User: The target is a VOC domain-containing protein from Entotheonella: MTVTVHAYISVTDLERGIAFYGQALGLSLRRRLDDDWAELDGASVPIFLLVRDRDPQSAGWTVHLDFLTDDLEASERRAREAGAELVREFQARVWGRMANMMDPFGNPFDLIEMAPGGYDRIQYPKQSG

The starting design is a 63-residue minibinder: SNLADLPDDQAIAVVIDDDILVIEKDEKGNPQVDYSMRDFFFPKKEGSYSLEEVVREVDERLK

Structure prediction before any mutation:
Amino acid sequence: MTVTVHAYISVTDLERGIAFYGQALGLSLRRRLDDDWAELDGASVPIFLLVRDRDPQSAGWTVHLDFLTDDLEASERRAREAGAELVREFQARVWGRMANMMDPFGNPFDLIEMAPGGYDRIQYPKQSG
Amino acid sequence: SNLADLPDDQAIAVVIDDDILVIEKDEKGNPQVDYSMRDFFFPKKEGSYSLEEVVREVDERLK
């Protein structure tokens, strides 16, 4: 079983997020969806920016990790046996399959089994207008 | 429908309001909507957007 990671960082404005991580860390835009989501290259793992309205009553969850696994059912079972909670599970799609998890400390994380091609199977066309 | 031109082994990502949706076709060519790429803390359930609304957004982006 091989596990790799994708990192998600919440931002309040995508252009400012791209500019910040480009200026601060030299990360470069690989692909984006509208003003809502971006993938950045340049770190040892893919870094994603997700636009999110700040809510002062949210627990301040501003970063989460996606762990890529070769066997989602086995990884999910192992995580639950270690004390994680399965929050949501999704149907398999052409790009892969995901489960939302919560660790025993209240941190969200995702388990993802990528199909061959992964996110390369998704088109990200610009919005109309 | 411009969705018919999407290859069967591919999907398309759109945004409606603040929700990211990924759409693919099933074996019969019917649209299937994936809600899994949305914010962990404020999830939307499958069916939160009408299929007509989703297909319209897809068609606009595939023009």

Where does it sit?

Reply: All structures and outcomes here are computed; none is measured. The binder's Ala11 and Ala13 pair backbones with the target's Arg121 to Gln123 stretch. Binder Val15 and Ile20 rest on target Leu33, while a binder loop reaches target Phe90, Arg52 and Pro108.

User: What happens with glutamine 10 to methionine, alanine 13 to leucine and phenylalanine 40 to tyrosine?

Reply: The design ranks far below the start and cannot be placed reliably. Originally, Gln10 hydrogen-bonds to target Gln123, Ala13 fits against target Leu33 and Tyr124, and Phe40 meets target Val87, Asn100 and Pro108. Any of these changes could be responsible.

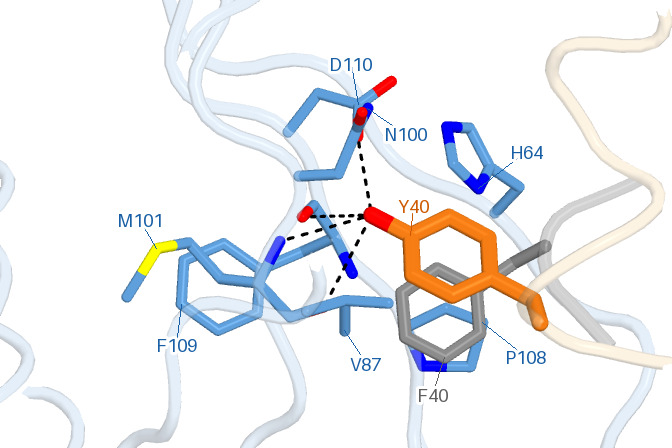
Phenylalanine 40 to tyrosine, old side chain gray and new orange, with target Val87, Asn100 and Pro108 in blue. Only one of the repeated predictions is pictured each time, with dashes for its possible hydrogen bonds; the discussion ignores those that don't recur across predictions.

User: And valine 15 to asparagine with phenylalanine 41 to tryptophan?

Reply: This ranks lower than the start, with an uncertain pose. Asparagine may suit target Leu33 less than valine does, and tryptophan may crowd target Pro108, which Phe41 touches.

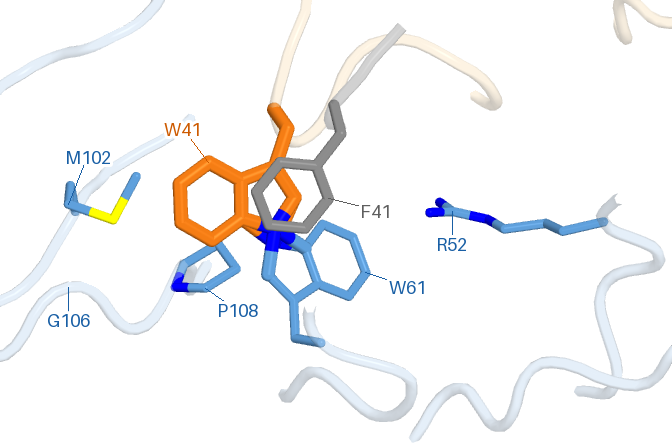
Phenylalanine 41 to tryptophan, near target Trp61 and Pro108.

User: Alanine 11 to aspartate and tyrosine 35 to leucine?

Reply: The pair is predicted to be very damaging, leaving no dependable pose. Tyr35 only grazes target Phe90, whereas Ala11 bonds to the backbone of target Arg121 and Gln123, an arrangement aspartate might disturb.

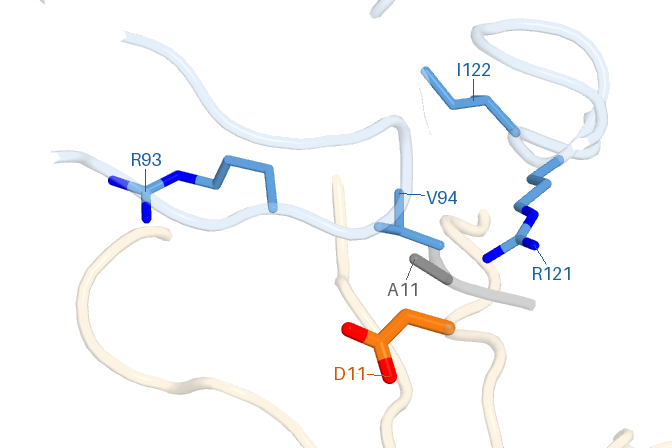
Alanine 11 to aspartate, beside target Arg121 and Ile122.

User: How about isoleucine 20 to leucine, serine 48 to glycine and valine 55 to isoleucine?

Reply: They are predicted to be tolerated, ranking about level with the start, and are not kept. Leucine preserves the hydrophobic contact with target Leu33 and Trp37. The other two positions make no lasting target contact.

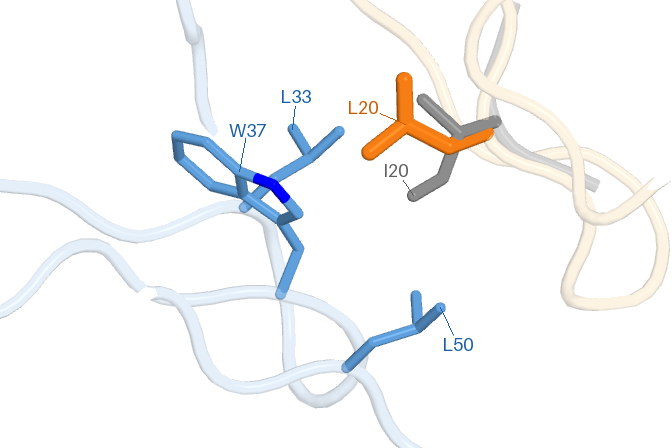
Isoleucine 20 to leucine, with target Leu33, Trp37 and Leu50.

User: Leucine 6 to valine, aspartate 8 to glutamate and isoleucine 12 to valine?

Reply: The modelled interface improves, making this the best design so far, and all three carry forward. Their own contacts do not explain it: position 12 still rests on target Pro125, and the others remain peripheral. Elsewhere, binder Glu24 and Asp34 gain salt bridges to target Arg93 and binder Ser36 reaches target Trp95, though some packing against target Val94 and Trp37 goes.

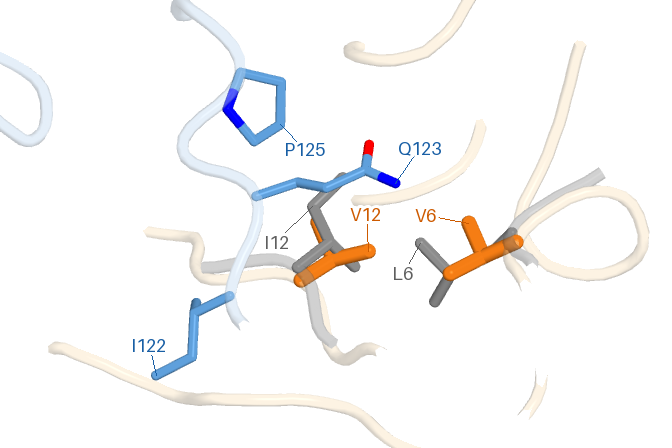
Isoleucine 12 to valine and leucine 6 to valine, near target Gln123 and Pro125.

User: From there, alanine 11 to glutamate and leucine 62 to valine?

Reply: That is computed to be highly unfavorable, and the placement is unclear. Glutamate may upset Ala11's backbone pairing, while valine may fall short of target Pro125, which Leu62 touches.

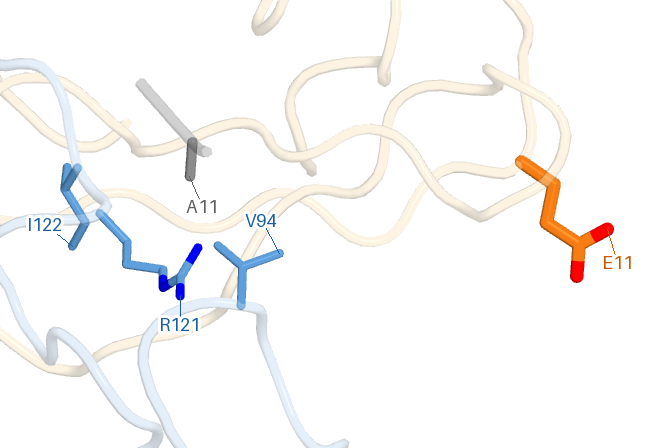
Alanine 11 to glutamate, overlaid on the earlier pose by target Arg121 and Ile122.

User: Valine 12 to isoleucine, glutamate 24 to arginine and phenylalanine 40 to leucine?

Reply: The design ranks far lower, without a trustworthy pose. The start accommodates Ile12, so likelier causes are the charge reversal beside target Arg93 or losing the ring against target Val87 and Arg88.

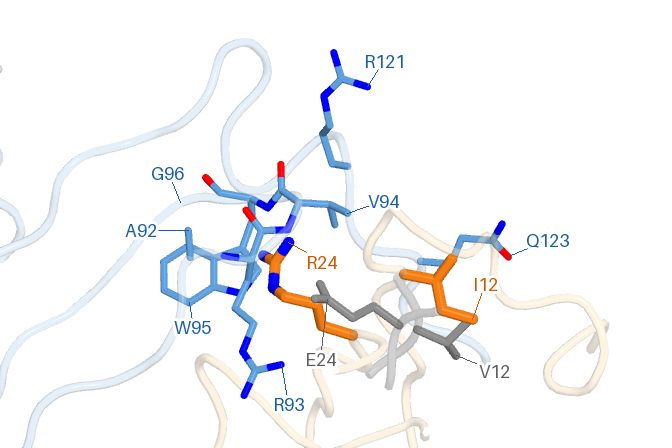
Glutamate 24 to arginine and valine 12 to isoleucine, overlaid on the earlier pose near target Arg93 and Gln123.

User: What about glutamine 32 to leucine, lysine 44 to asparagine and arginine 61 to lysine?

Reply: The modelled interface deteriorates sharply. Lys61 keeps the salt bridge to target Asp34 and bonds to target Ser128, but loses arginine's hydrogen bond to target Pro125 and its packing along target Lys126 and Gln127. Arginine's broader tip may serve more partners. Leu32 makes no lasting contact, Asn44 meets target Arg88, and binder Glu24 loses its salt bridge.

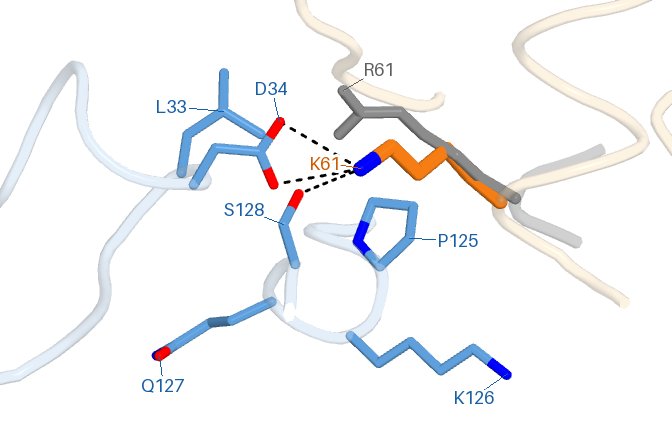
Arginine 61 to lysine, with target Asp34, Pro125 and Ser128.

User: Glutamine 10 to valine, aspartate 18 to asparagine and aspartate 39 to valine?

Reply: These are predicted to be severely damaging, and no clear pose emerges. Asparagine removes a like charge near target Asp36, but valines cannot reproduce Gln10's hydrogen bond to target Gln123 or Asp39's salt bridge to target Arg52.

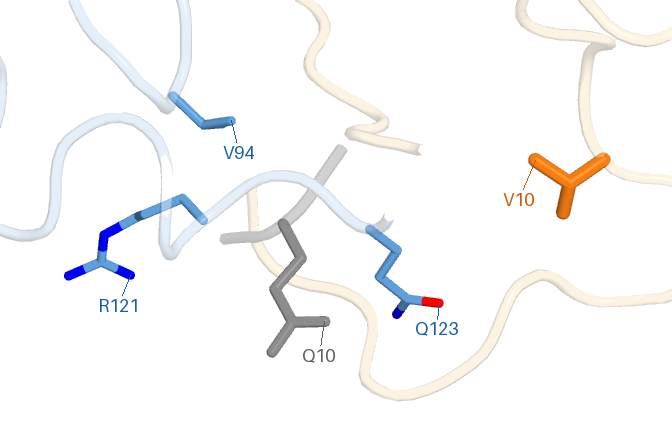
Glutamine 10 to valine, overlaid on the earlier pose beside target Gln123.

User: Valine 15 to proline, aspartate 18 to asparagine and serine 36 to arginine?

Reply: This ranks much lower, with its placement unresolved. Proline could distort the strand facing target Leu33, and arginine may be too large where Ser36 meets target Phe90 and Trp95.

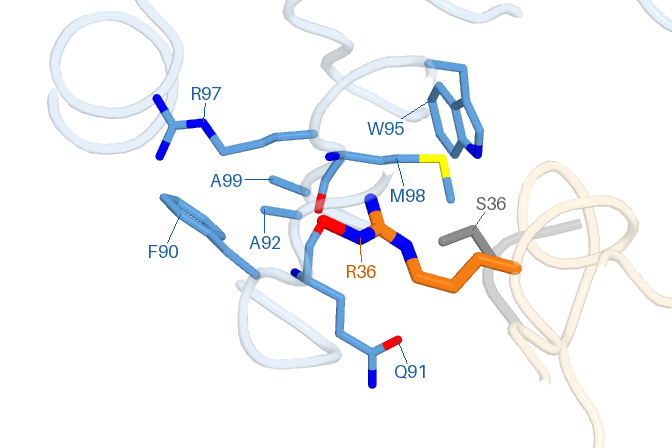
Serine 36 to arginine, near target Phe90 and Trp95.

User: Aspartate 9 to leucine with phenylalanine 42 to threonine?

Reply: The combination is computed to be very unfavorable and lacks a reliable pose. Leucine cannot form Asp9's salt bridge to target Arg121, and threonine probably covers less of target Arg52, Ser58 and Trp61 than the ring does.

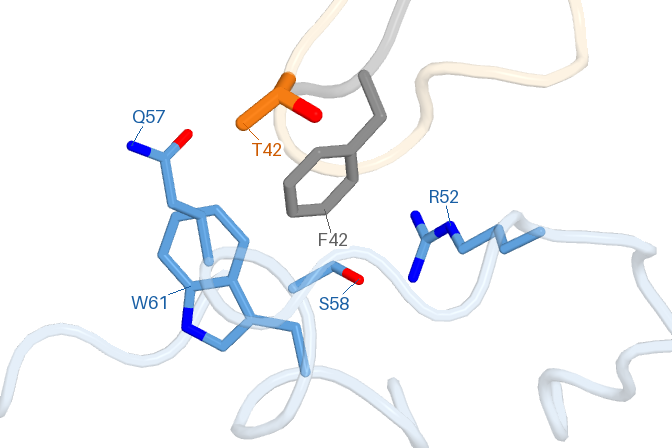
Phenylalanine 42 to threonine, overlaid on the earlier pose by target Arg52 and Trp61.

User: Valine 15 to phenylalanine, serine 36 to tyrosine and aspartate 39 to glutamate?

Reply: The design ranks far lower, and its pose is uncertain. All three enlarge side chains already in contact, with target Leu33, Phe90 and Arg52 respectively, so crowding is plausible.

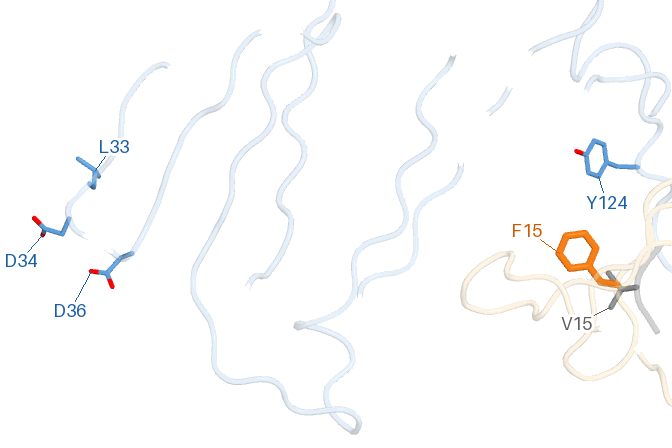
Valine 15 to phenylalanine, with target Leu33, Asp34 and Asp36.

User: And alanine 11 to leucine with valine 12 to phenylalanine?

Reply: They are predicted to be strongly damaging, with no settled placement. Added bulk may obstruct Ala11's backbone pairing or Val12's fit against target Pro125.

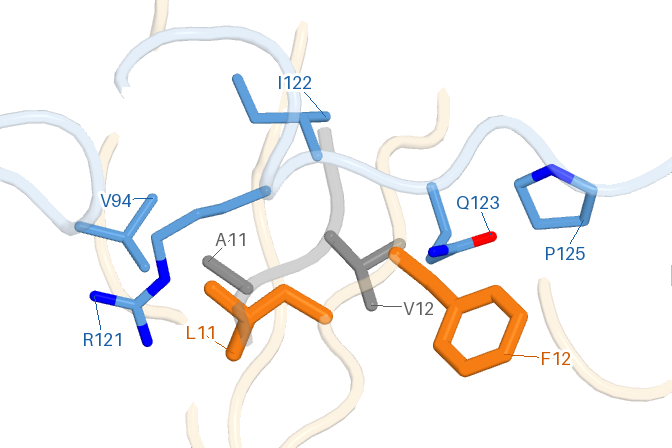
Alanine 11 to leucine and valine 12 to phenylalanine, near target Ile122 and Pro125.

User: Glutamate 8 to aspartate, phenylalanine 41 to aspartate and leucine 62 to lysine?

Reply: This is computed to be highly unfavorable and cannot be positioned with confidence. Phe41 lies against target Trp61, Met102 and Pro108, and Leu62 against target Pro125. Charges probably suit those nonpolar surfaces poorly.

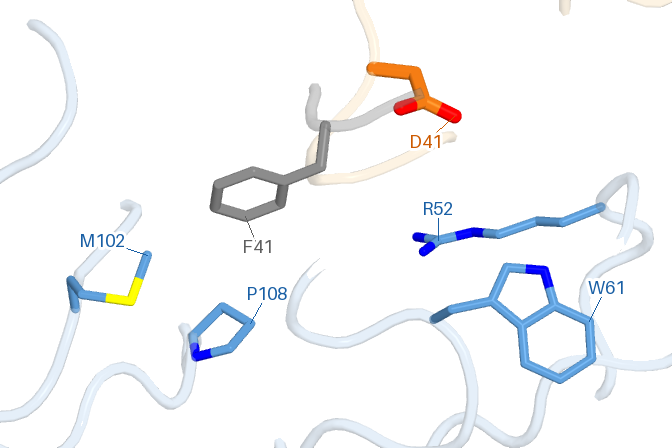
Phenylalanine 41 to aspartate, with target Trp61, Met102 and Pro108.

User: Tyrosine 35 to isoleucine and methionine 37 to tryptophan?

Reply: The pair is predicted to be advantageous, and both join the best design so far. Met37 touches target Tyr119; the tryptophan also reaches the target's Trp37, Trp95 and Ile122, its broad ring apparently filling an aromatic hollow. Ile35 sits against target Phe90, which tyrosine only brushes, while binder Ser36 leaves target Trp95. Either change may supply the gain.

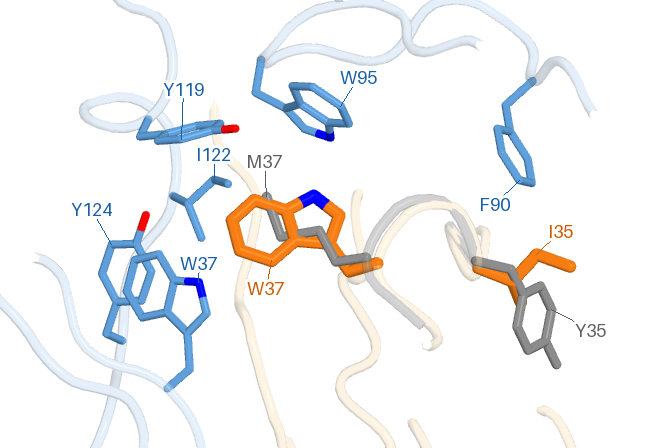
Methionine 37 to tryptophan and tyrosine 35 to isoleucine, among target Trp37, Phe90, Trp95 and Tyr119.

User: On that design, arginine 38 to glutamate and phenylalanine 40 to glutamate?

Reply: The modelled interface deteriorates greatly. Position 38 goes from no stable contact to grazing target Leu50. Glu40 trades target Val87 and Arg88 for target Phe90 and lies near target Asp110, suggesting repulsion as well as lost hydrophobic packing.

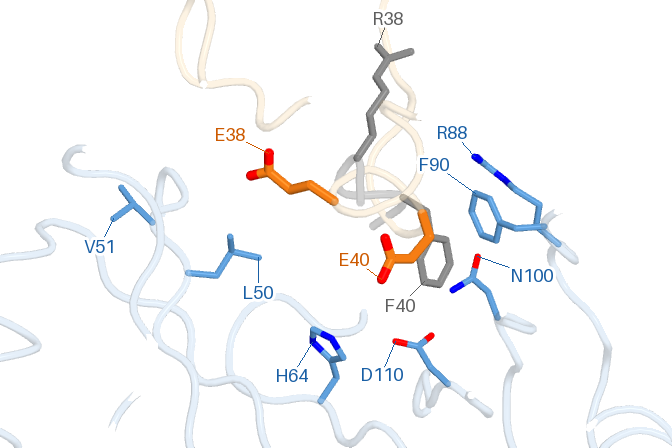
Phenylalanine 40 to glutamate and arginine 38 to glutamate, near target Leu50, Asn100 and Asp110.

User: Alanine 13 to leucine, aspartate 34 to valine and arginine 61 to tyrosine?

Reply: It ranks far lower, with no credible pose. The changes remove the charges paired with target Arg93 and target Asp34, and leucine may crowd target Tyr124.

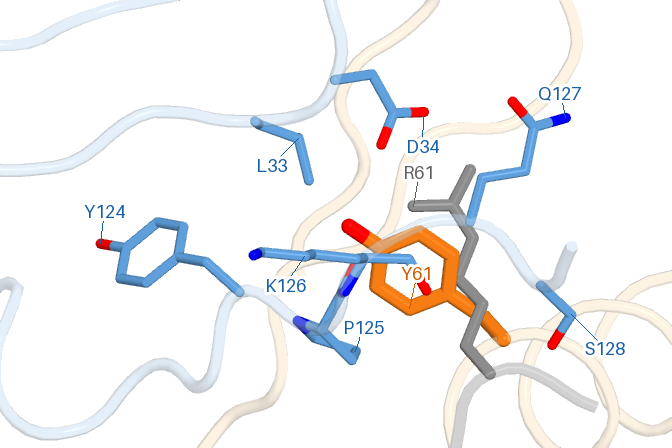
Arginine 61 to tyrosine, overlaid on the earlier pose by target Asp34 and Pro125.

User: Alanine 11 to glutamate, phenylalanine 42 to valine and glutamate 60 to serine?

Reply: These are predicted to be very damaging, leaving the pose undetermined. They may compromise Ala11's backbone pairing, Phe42's cover of target Trp61 or Glu60's packing against target Ser128.

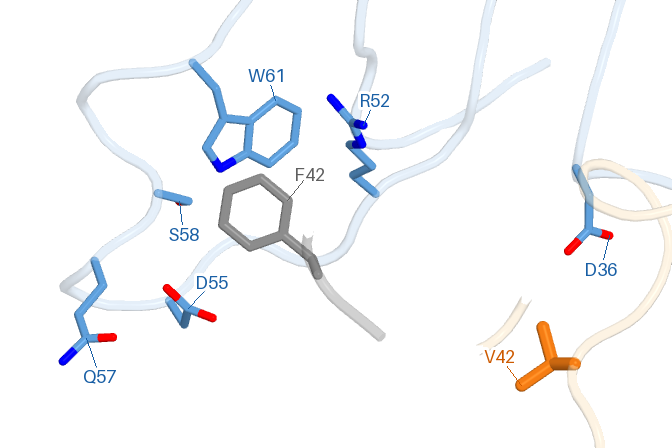
Phenylalanine 42 to valine, overlaid on the earlier pose near target Arg52, Ser58 and Trp61.

User: Which design is best overall?

Reply: The one carrying Val6, Glu8, Val12, Ile35 and Trp37, which ranks far above the start: SNLADVPEDQAVAVVIDDDILVIEKDEKGNPQVDISWRDFFFPKKEGSYSLEEVVREVDERLK

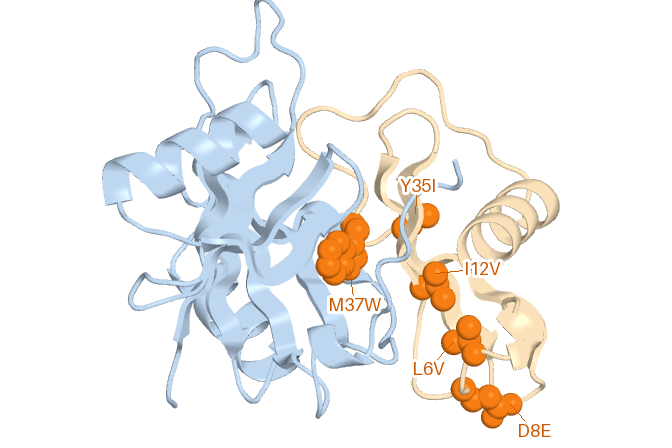
The final complex, target pale blue and binder pale orange, with side chains that differ from the start as orange spheres.

User: What does this target want from a binder?

Reply: Because the changes come in groups, single-position preferences are inferences. The predictions favor small residues at binder positions 11 and 13 for backbone pairing, with modest aliphatic ones at 12, 15 and 20. In the binder's loop, they favor isoleucine at 35, a small residue at 36, tryptophan at 37 and phenylalanines at 40 to 42.

They also favor matched charges: binder Asp9 with target Arg121, binder Glu24 and Asp34 with target Arg93, binder Asp39 with target Arg52, and binder Arg61 with target Asp34. They argue against adding bulk along the paired backbone, breaking those salt bridges, or replacing the phenylalanines with smaller or charged side chains.